# Nanobody variants against an ASCH domain-containing protein

The target was an ASCH domain-containing protein from the Terrabacteria group.

Target sequence: MVAINFKAQFADAVASGKKRQTIRKRSKKTPSPGQTLQLYTGQRTKSSRLLKEMTCLTVQDVVITDDSLIDELVLTLDGKRSLFTEARAIALADGFDSLASMRDFFKDLYGLPFEGVLIRW

Starting nanobody (VHH), numbered sequentially along the chain: QVQLQESGGGLVQAGGSLRLSCAASAASLSDYVMGWYRQAPGKERAAAAAALPNGITFAADSVKGRFTISRDNAKNTVYLQMNSLKPEDTAVYYCAAFDLFRGFEYYWGQGTQVTVSS

This is the structural model for those sequences.
């Protein structure tokens, strides 16, 4: 059983089932396919709330880079570069308004290139 | 476009077995994760078992050792063998397909009811 915390801005989409994925840094707590996921918001606070329990479907390697020549994000899944339209769809599915907002989010928090995992349930 | 049709649901006594089948109509499923999801009354639809394109399979923690997924790519068909059934396995079971690289939505079957009586 693996706990995953979500920022308040994503909590409603997770609870409704509209958001069924998240991009995270790889760690020893990274889930495996088939494991139970406990999806929380406000973890480590008095307002901690379990949004739902789900089953981990897939865990894919993800690399996010900034292509300075075209001022666009490049996204790679399991070593395969995504087309622009595919990367935009991933950003929308992850709860961002655009590919640019996902780029800025990861750039500001972690810097680019970002290496991690795309977890789906 | 993938269209999925489930069969094999029904009523069974606790301890019994059922085998679900899912026929897919698509040109190729080589890049698809194929799986069985279930939704019990008042619960979220969640994966019970899945088969990856490379032949690796898994089952959710709640059904490990009891449920086995298999796929026959030549027939575009996925099977779920359910053994040692319990009343808590009562749910609508959905076949699902998901393309690992190009799919960001799941394709769903219509669902088949499985009812396990005590």
């Amino acid at each position: 059983m693996v706990a995953i915390n979500f920022k308040a801005q994503f909590a409603d989409a997770v609870a409704s089932g509209k958001k069924r994925q998240t991009i995270r840094k790889r760690s020893k707590k990274t889930p495996s396919p088939g494991q139970t996921l406990q999806l929380y918001t406000g973890q480590r606070t008095k307002s901690s709330r379990l949004l739902k329990e789900m089953t981990c479907l897939t865990v894919q390697d993800v690399v996010i880079t900034d292509d300075s020549l075209i001022d666009e994000l490049v996204l790679t899944l399991d070593g395969k570069r995504s087309l622009f339209t595919e990367a935009r769809a991933i950003a929308l599915a992850d709860g961002f308004d655009s590919l640019a907002s996902m780029r800025d989010f990861f750039k500001d928090l972690y810097g680019l290139p970002f290496e991690g995992v795309l977890i789906r349930w | 476009q993938v269209q999925l049709q489930e069969s094999g649901g029904g009523l069974v006594q606790a301890g019994g077995s059922l085998r679900l089948s899912c026929a897919a109509s698509a040109a190729s499923l080589s890049d698809y994760v194929m799986g069985w999801y279930r939704q019990a009354p008042g619960k979220e639809r969640a994966a019970a078992a899945a088969a990856l394109p490379n032949g690796i399979t898994f089952a959710a923690d709640s059904v490990k050792g009891r449920f086995t997924i298999s796929r026959d790519n030549a027939k575009n068909t996925v099977y779920l063998q359910m053994n040692s059934l319990k009343p808590e396995d009562t749910a609508v079971y959905y076949c699902a397909a998901f393309d690992l690289f190009r799919g960001f939505e799941y394709y769903w079957g219509q669902g088949t009811q499985v009812t396990v009586s005590s």

All structures and effects on binding reported here came from computation, not experiment.

## L100N

L100N, in CDR3, was predicted to be a setback. The binder's Leu100 had packed against target Thr58 and Gln60 and hydrogen-bonded to Gln60 through its backbone. The asparagine variant could not be placed reliably on the target, so the cause remained uncertain.

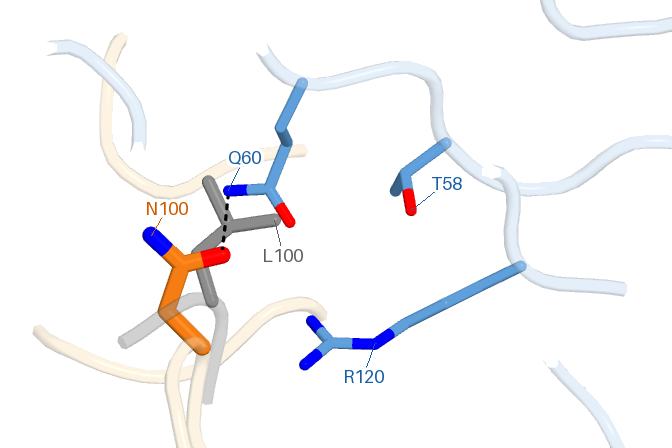
L100N near target Thr58, Gln60 and Arg120, with the old side chain in gray, the new one in orange and target residues in blue. Here and below, any dashes link polar atoms that lie close in one sampled model; some don't hold up in repeat predictions, and the text doesn't count them.

## F58Y, F98Y, R102Y and G103Y

The predicted effect of F58Y, F98Y, R102Y and G103Y was to weaken binding. In the binder, Phe58 of CDR2 had rested on target Pro33, Gly34 and Leu57, Phe98 had lain against target Arg120, and Gly103 had grazed that arginine. Binder Arg102 had formed a salt bridge with target Glu86, which tyrosine cannot reproduce. No dependable pose emerged, and no single substitution could be blamed.

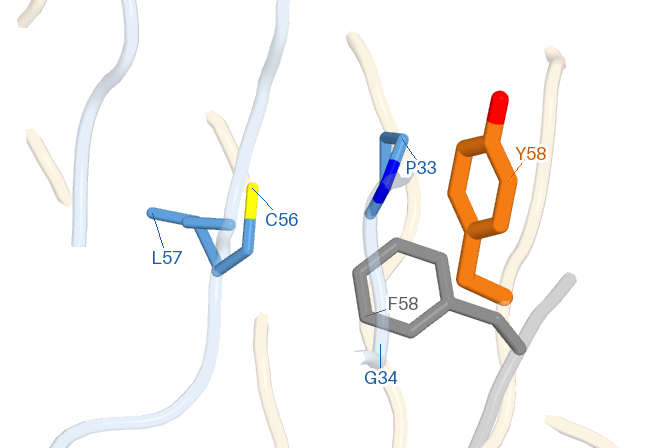
F58Y near target Pro33, Gly34 and Leu57.

## F98Y, R102W, G103W and Y106W

With F98Y, R102W, G103W and Y106W, interaction was predicted to be disfavoured. These CDR3 substitutions removed the charge of Arg102, added bulk at Gly103 and replaced Tyr106, which had contacted target Leu57 and hydrogen-bonded to the backbone of target Trp121. The binding mode was again unresolved, and the starting design remained the parent sequence.

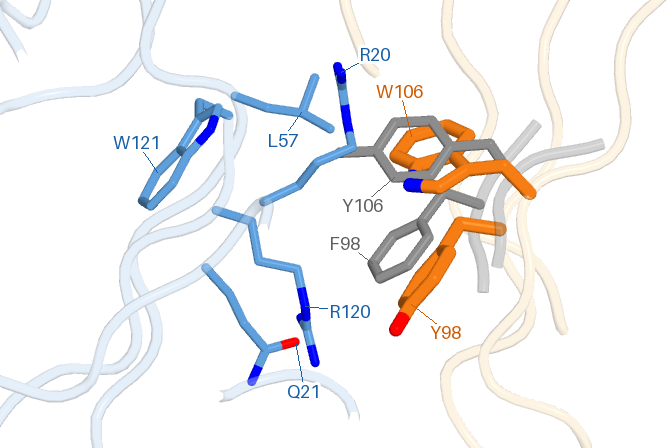
Y106W and F98Y near target Leu57, Arg120 and Trp121.

## F101Y

F101Y was likely neutral in the model and was not kept. Binder Phe101 had packed against target Leu77, Asp78 and Lys80, and tyrosine retained the contacts with Leu77 and Lys80. The ring appeared to supply the useful surface, with the added hydroxyl merely tolerated.

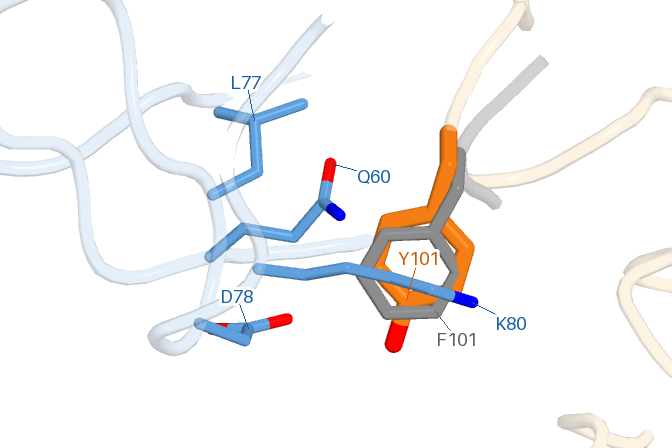
F101Y near target Leu77, Asp78 and Lys80.

## D99H

D99H strengthened predicted binding and entered the parent sequence. Binder Asp99 had made no persistent contact, whereas the backbone of His99 hydrogen-bonded to target Arg120. Elsewhere, binder Asp31 gained a salt bridge to target Lys80, and binder Leu100 left target Thr58. Because the new hydrogen bond used the main chain, histidine may have helped indirectly, by altering how CDR3 sat.

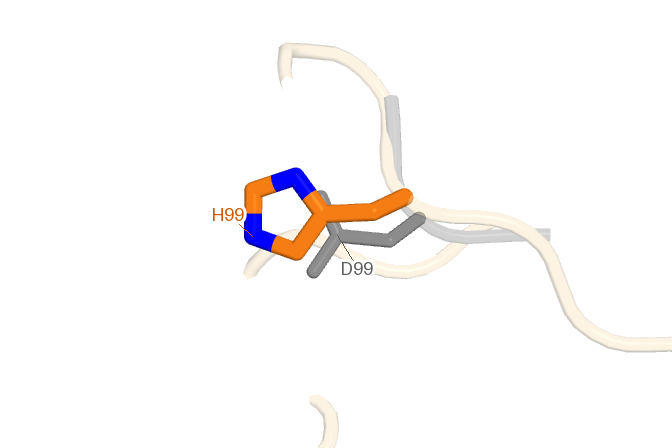
D99H, with no target residue near enough to be drawn.

## F58L

Under F58L, interaction was predicted to be favoured, and the substitution was carried forward. Leucine kept the nonpolar contacts with target Pro33 and Leu57 but lost Gly34. Binder Ala47 moved from target Thr55 to Leu57, binder Leu100 regained target Thr58, and binder Phe104 reached target Leu77, while the Asp31 salt bridge disappeared. The benefit may have come from this wider repacking.

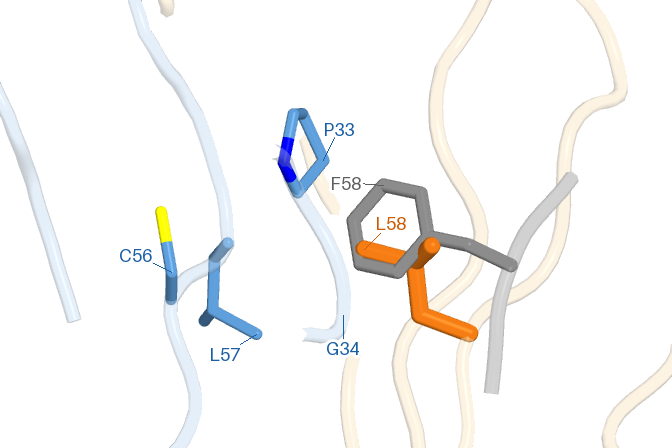
F58L near target Pro33, Gly34 and Leu57.

## L58I, F98W, F101L and Y106T

L58I, F98W, F101L and Y106T together were a large predicted setback. Binder Ile58 preserved leucine's contacts, but Trp98 lost target Thr58 and Leu101 lost target Leu77. Binder Thr106 hydrogen-bonded to target Arg20, giving up tyrosine's packing on that residue and its bond to the Trp121 backbone. The bond from binder His99 to target Arg120 also vanished. Thinner CDR3 packing was a plausible cause, although the substitutions were not separated.

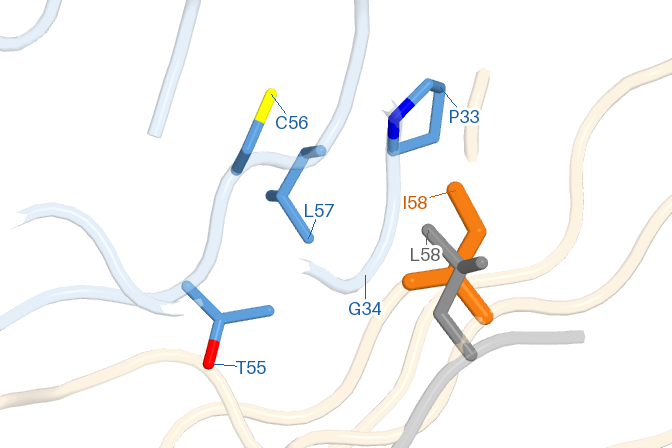
L58I near target Pro33, Gly34 and Leu57.

## L58Y, F98P, L100R and F101S

L58Y, F98P, L100R and F101S greatly weakened modelled binding. The binder shifted, and its Tyr58 exchanged target Leu57 for Thr58. Binder Pro98 kept only target Arg120, and Ser101 lost the ring's contacts with target Leu77 and Lys80. Binder Arg100 formed a salt bridge with target Glu86 but no longer bonded to Gln60. The new charge pair apparently could not offset the combined losses.

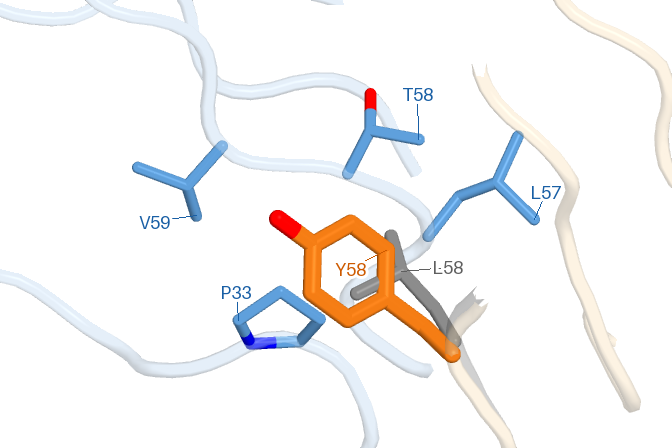
L58Y near target Pro33, Leu57 and Thr58, with the old binder laid onto the new pose.

## L52I, L58F, A59F and L100R

With L52I, L58F, A59F and L100R, predicted interaction was strongly disfavoured. In CDR2, Ile52 and Phe59 only brushed the target, like the residues they replaced, and Phe58 kept target Pro33 but lost Leu57. Binder Arg100 retained the backbone bond to target Gln60 and traded packing on Thr58 for a salt bridge with Asp78. Framework Ala47 also left target Leu57, so poorer coverage of that hydrophobic residue may have contributed.

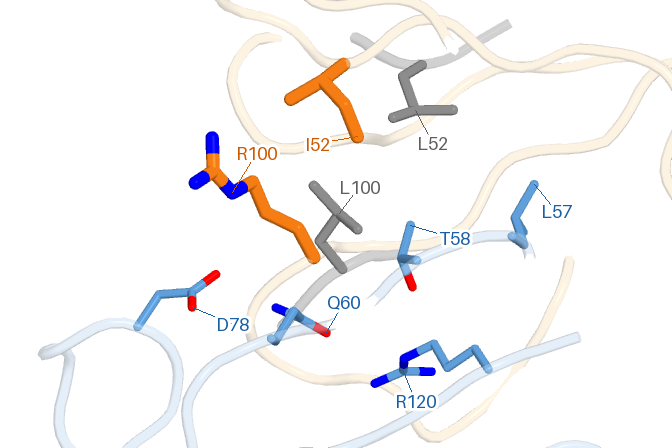
L100R and L52I near target Leu57, Thr58, Gln60 and Asp78.

## F101I

F101I was likely a major setback, according to the prediction. Binder Phe101 had lain against target Leu77 and Lys80, but with isoleucine no trustworthy pose was obtained. Given the earlier tolerance of tyrosine, the site seemed to need a flat ring more than hydrophobicity alone.

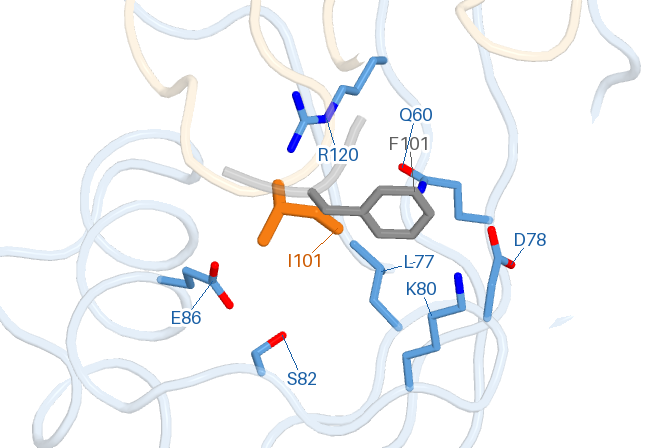
F101I near target Leu77, Asp78 and Lys80.

## F104P

The computed effect of F104P was to weaken binding sharply. Binder Phe104 had packed among target Leu77, Ile90, Leu118 and Arg120. Proline kept only Ile90 of these and instead met Gln21, Ala89 and Ala93, while binder Arg102 lost its salt bridge to target Glu86. Proline probably both underfilled this largely hydrophobic site and constrained the loop.

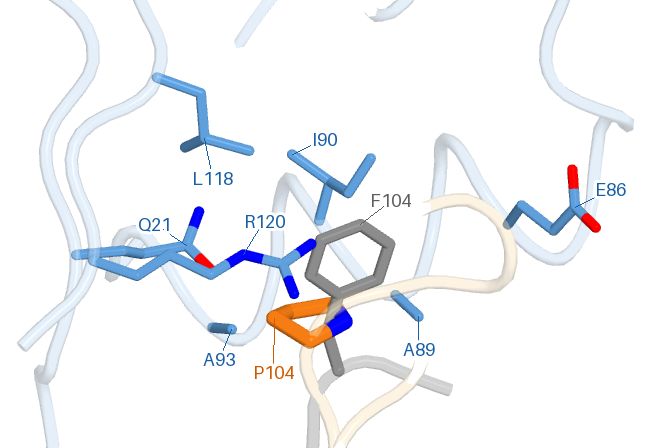
F104P near target Glu86, Ile90, Leu118 and Arg120.

## R102Y

Under R102Y, interaction was predicted to be heavily disfavoured. Tyrosine still packed against target Glu86 but could not replace the binder arginine's salt bridge. That pairing appeared to be worth more than relief from the nearby positive charge of target Lys80.

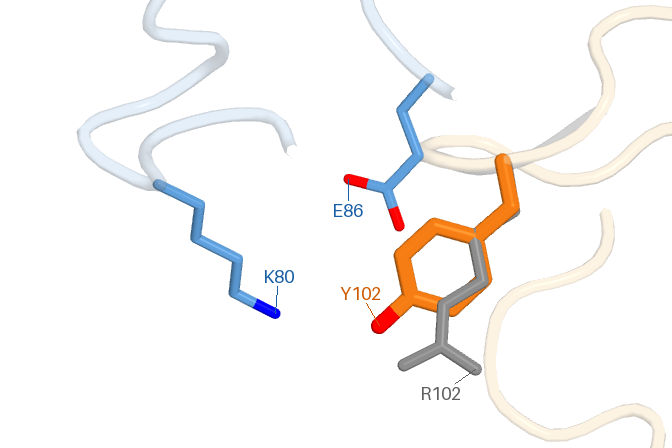
R102Y near target Lys80 and Glu86.

## L58W, L100S, F101Y and Y106W

L58W, L100S, F101Y and Y106W were predicted to be an improvement, and this variant became the parent sequence. The pose shifted, with binder Trp58 spanning target Pro33, Gly34, Thr55 and Leu57 and hydrogen-bonding to the Leu57 backbone. Binder Ser100 gave up target Thr58 but kept the backbone bond to Gln60, and Tyr101 kept target Lys80 but not Leu77. Binder Trp106 lay on target Leu57, away from Arg20 and Trp121.

Binder Val33, in CDR1, gained target Leu57 and Thr58, and binder Leu52 gained target Pro33, while some framework packing was lost. Closer packing of the loops around Leu57 may have driven the gain, but this variant alone could not apportion the credit.

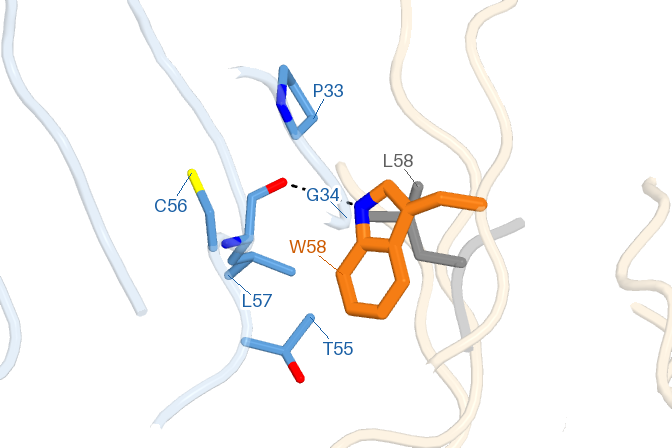
L58W near target Pro33, Gly34, Thr55 and Leu57.

## R102Y in the Trp58 background

In the new parent sequence, R102Y markedly weakened predicted binding. Binder Arg102 had paired with target Glu86 and hydrogen-bonded to the backbone of target Arg81, whereas tyrosine only rested on Glu86. Binder Gly103 also lost its backbone bond to Glu86, and binder Phe104 slid from target Leu77 toward Ala89 and Ala93. Arginine thus seemed to hold the neighbouring loop residues in place.

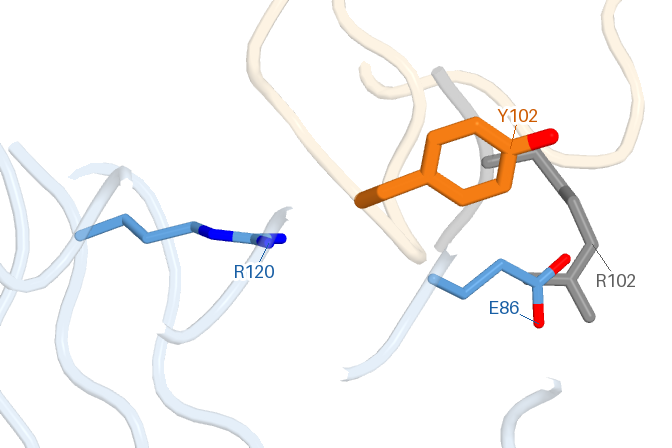
R102Y near target Glu86 and Arg120, with the old binder laid onto the new pose.

## W58F

With W58F, modelled interaction was strongly disfavoured. Phenylalanine still covered target Pro33, Gly34 and Leu57, but it did not reach Thr55 and lacked the indole NH needed to bond to the Leu57 backbone. Binder Val33 and Leu52 both lost target Thr58. Since leucine had earlier outperformed phenylalanine, the value of tryptophan probably lay in its particular fit and hydrogen bond, not simply in being larger or aromatic.

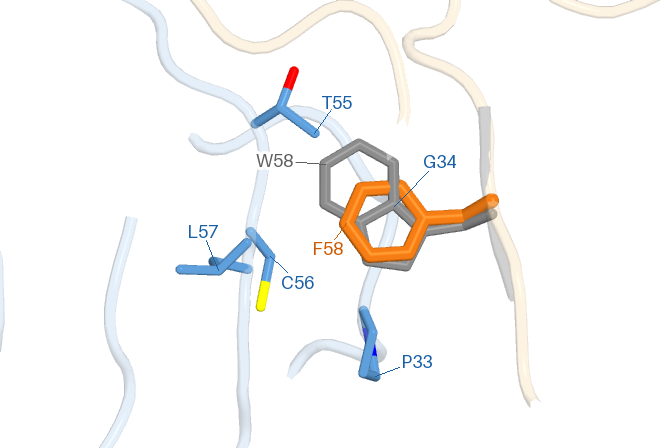
W58F near target Pro33, Gly34, Thr55 and Leu57.

## S100L

S100L was a large predicted setback. Leucine kept the backbone bond to target Gln60 and restored packing on target Thr58. However, binder Val33 lost target Leu57 and Thr58, and binder Leu52 lost target Pro33. In this pose, the small serine probably left room for CDR1 and CDR2 to approach the target. Polarity alone seemed an unlikely explanation, since asparagine had fared worse than leucine in the starting design.

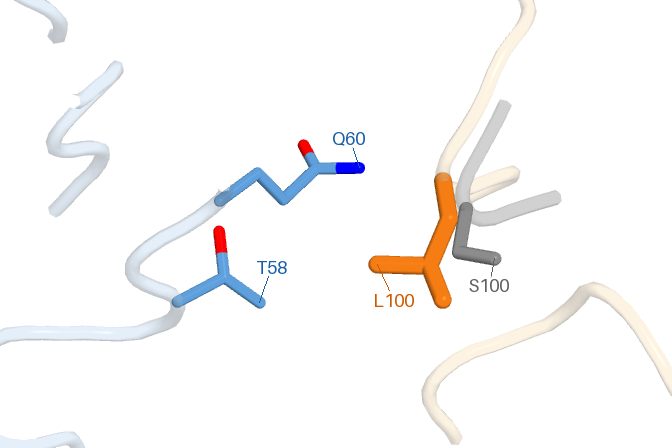
S100L near target Thr58 and Gln60.

## R102K

The predicted effect of R102K was to weaken binding. Although still positive, lysine only packed against target Glu86, forming neither the salt bridge nor the bond to the target Arg81 backbone. The bond from binder Gly103 to Glu86 was lost as well. The site appeared to depend on the reach and hydrogen-bonding geometry of arginine's guanidinium group.

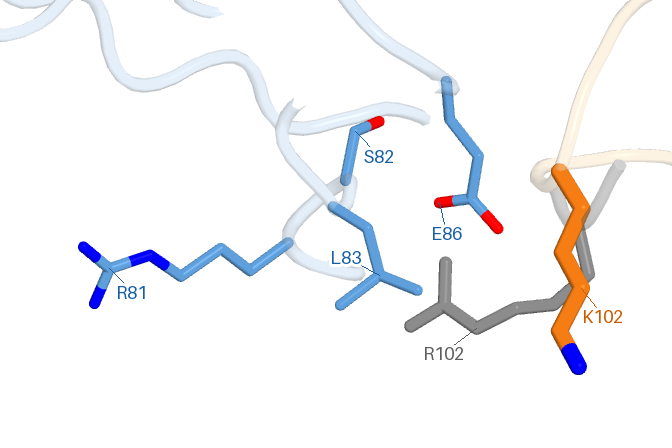
R102K near target Arg81 and Glu86.

## Y101D

Under Y101D, interaction was predicted to be much less favourable. Aspartate replaced the ring's packing on target Lys80 with a salt bridge. Binder Ser100 switched its backbone bond from target Gln60 to Arg120, binder Arg102 lost target Arg81, and binder Leu52 lost target Pro33. An aromatic ring apparently supported the surrounding contacts better than a complementary charge did.

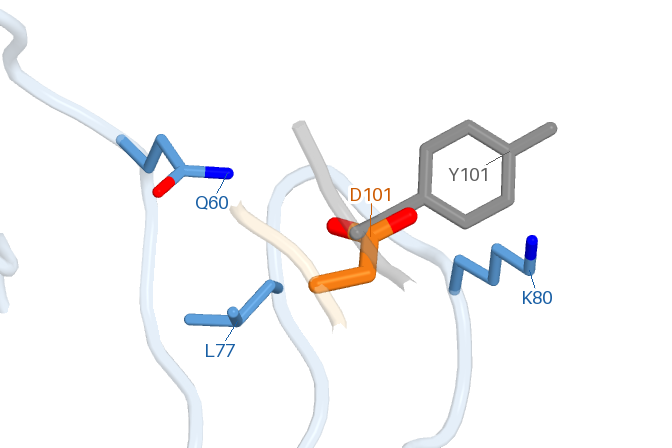
Y101D near target Gln60, Leu77 and Lys80.

## Final design and interface requirements

The best design carried F58W, D99H, L100S, F101Y and Y106W relative to the start. Its interface was modelled with confidence, and its predicted binding was far better than that of the starting nanobody.

Final sequence: QVQLQESGGGLVQAGGSLRLSCAASAASLSDYVMGWYRQAPGKERAAAAAALPNGITWAADSVKGRFTISRDNAKNTVYLQMNSLKPEDTAVYYCAAFHSYRGFEWYWGQGTQVTVSS

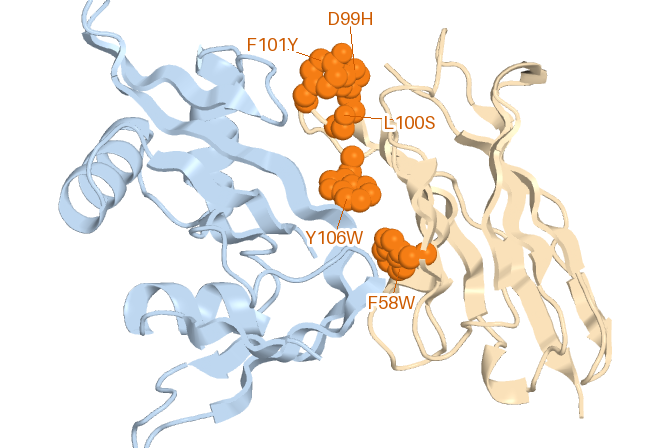
The whole final complex, with the target in pale blue, the binder in pale orange and side chains that differ from the start as orange spheres.

Around target Pro33, Leu57 and Thr58, the predictions favoured tryptophan at binder position 58, for broad packing and a hydrogen bond to the target backbone. Binder Val33, Leu52 and Trp106 completed this patch, although none was tested alone. With that arrangement, position 100 was better as a small serine, whose backbone bonded to target Gln60. Histidine was preferred to aspartate at position 99, despite making no steady contact in the final model.

Along the rest of CDR3, the predictions favoured an aromatic ring at 101 against target Lys80, arginine at 102 for target Glu86 and the Arg81 backbone, and phenylalanine at 104 against target Leu77 and Ile90. Binder Phe98 lay on target Arg120 and the Gly103 backbone bonded to target Glu86, while framework Glu44 and Asp61 made polar contacts with target Lys52 and Thr36, respectively.

The predictions argued against replacing Arg102, even with lysine, and against isoleucine or aspartate at 101, proline at 104, and leucine at 100 alongside Trp58. They also gave no support to trading established packing for a new salt bridge.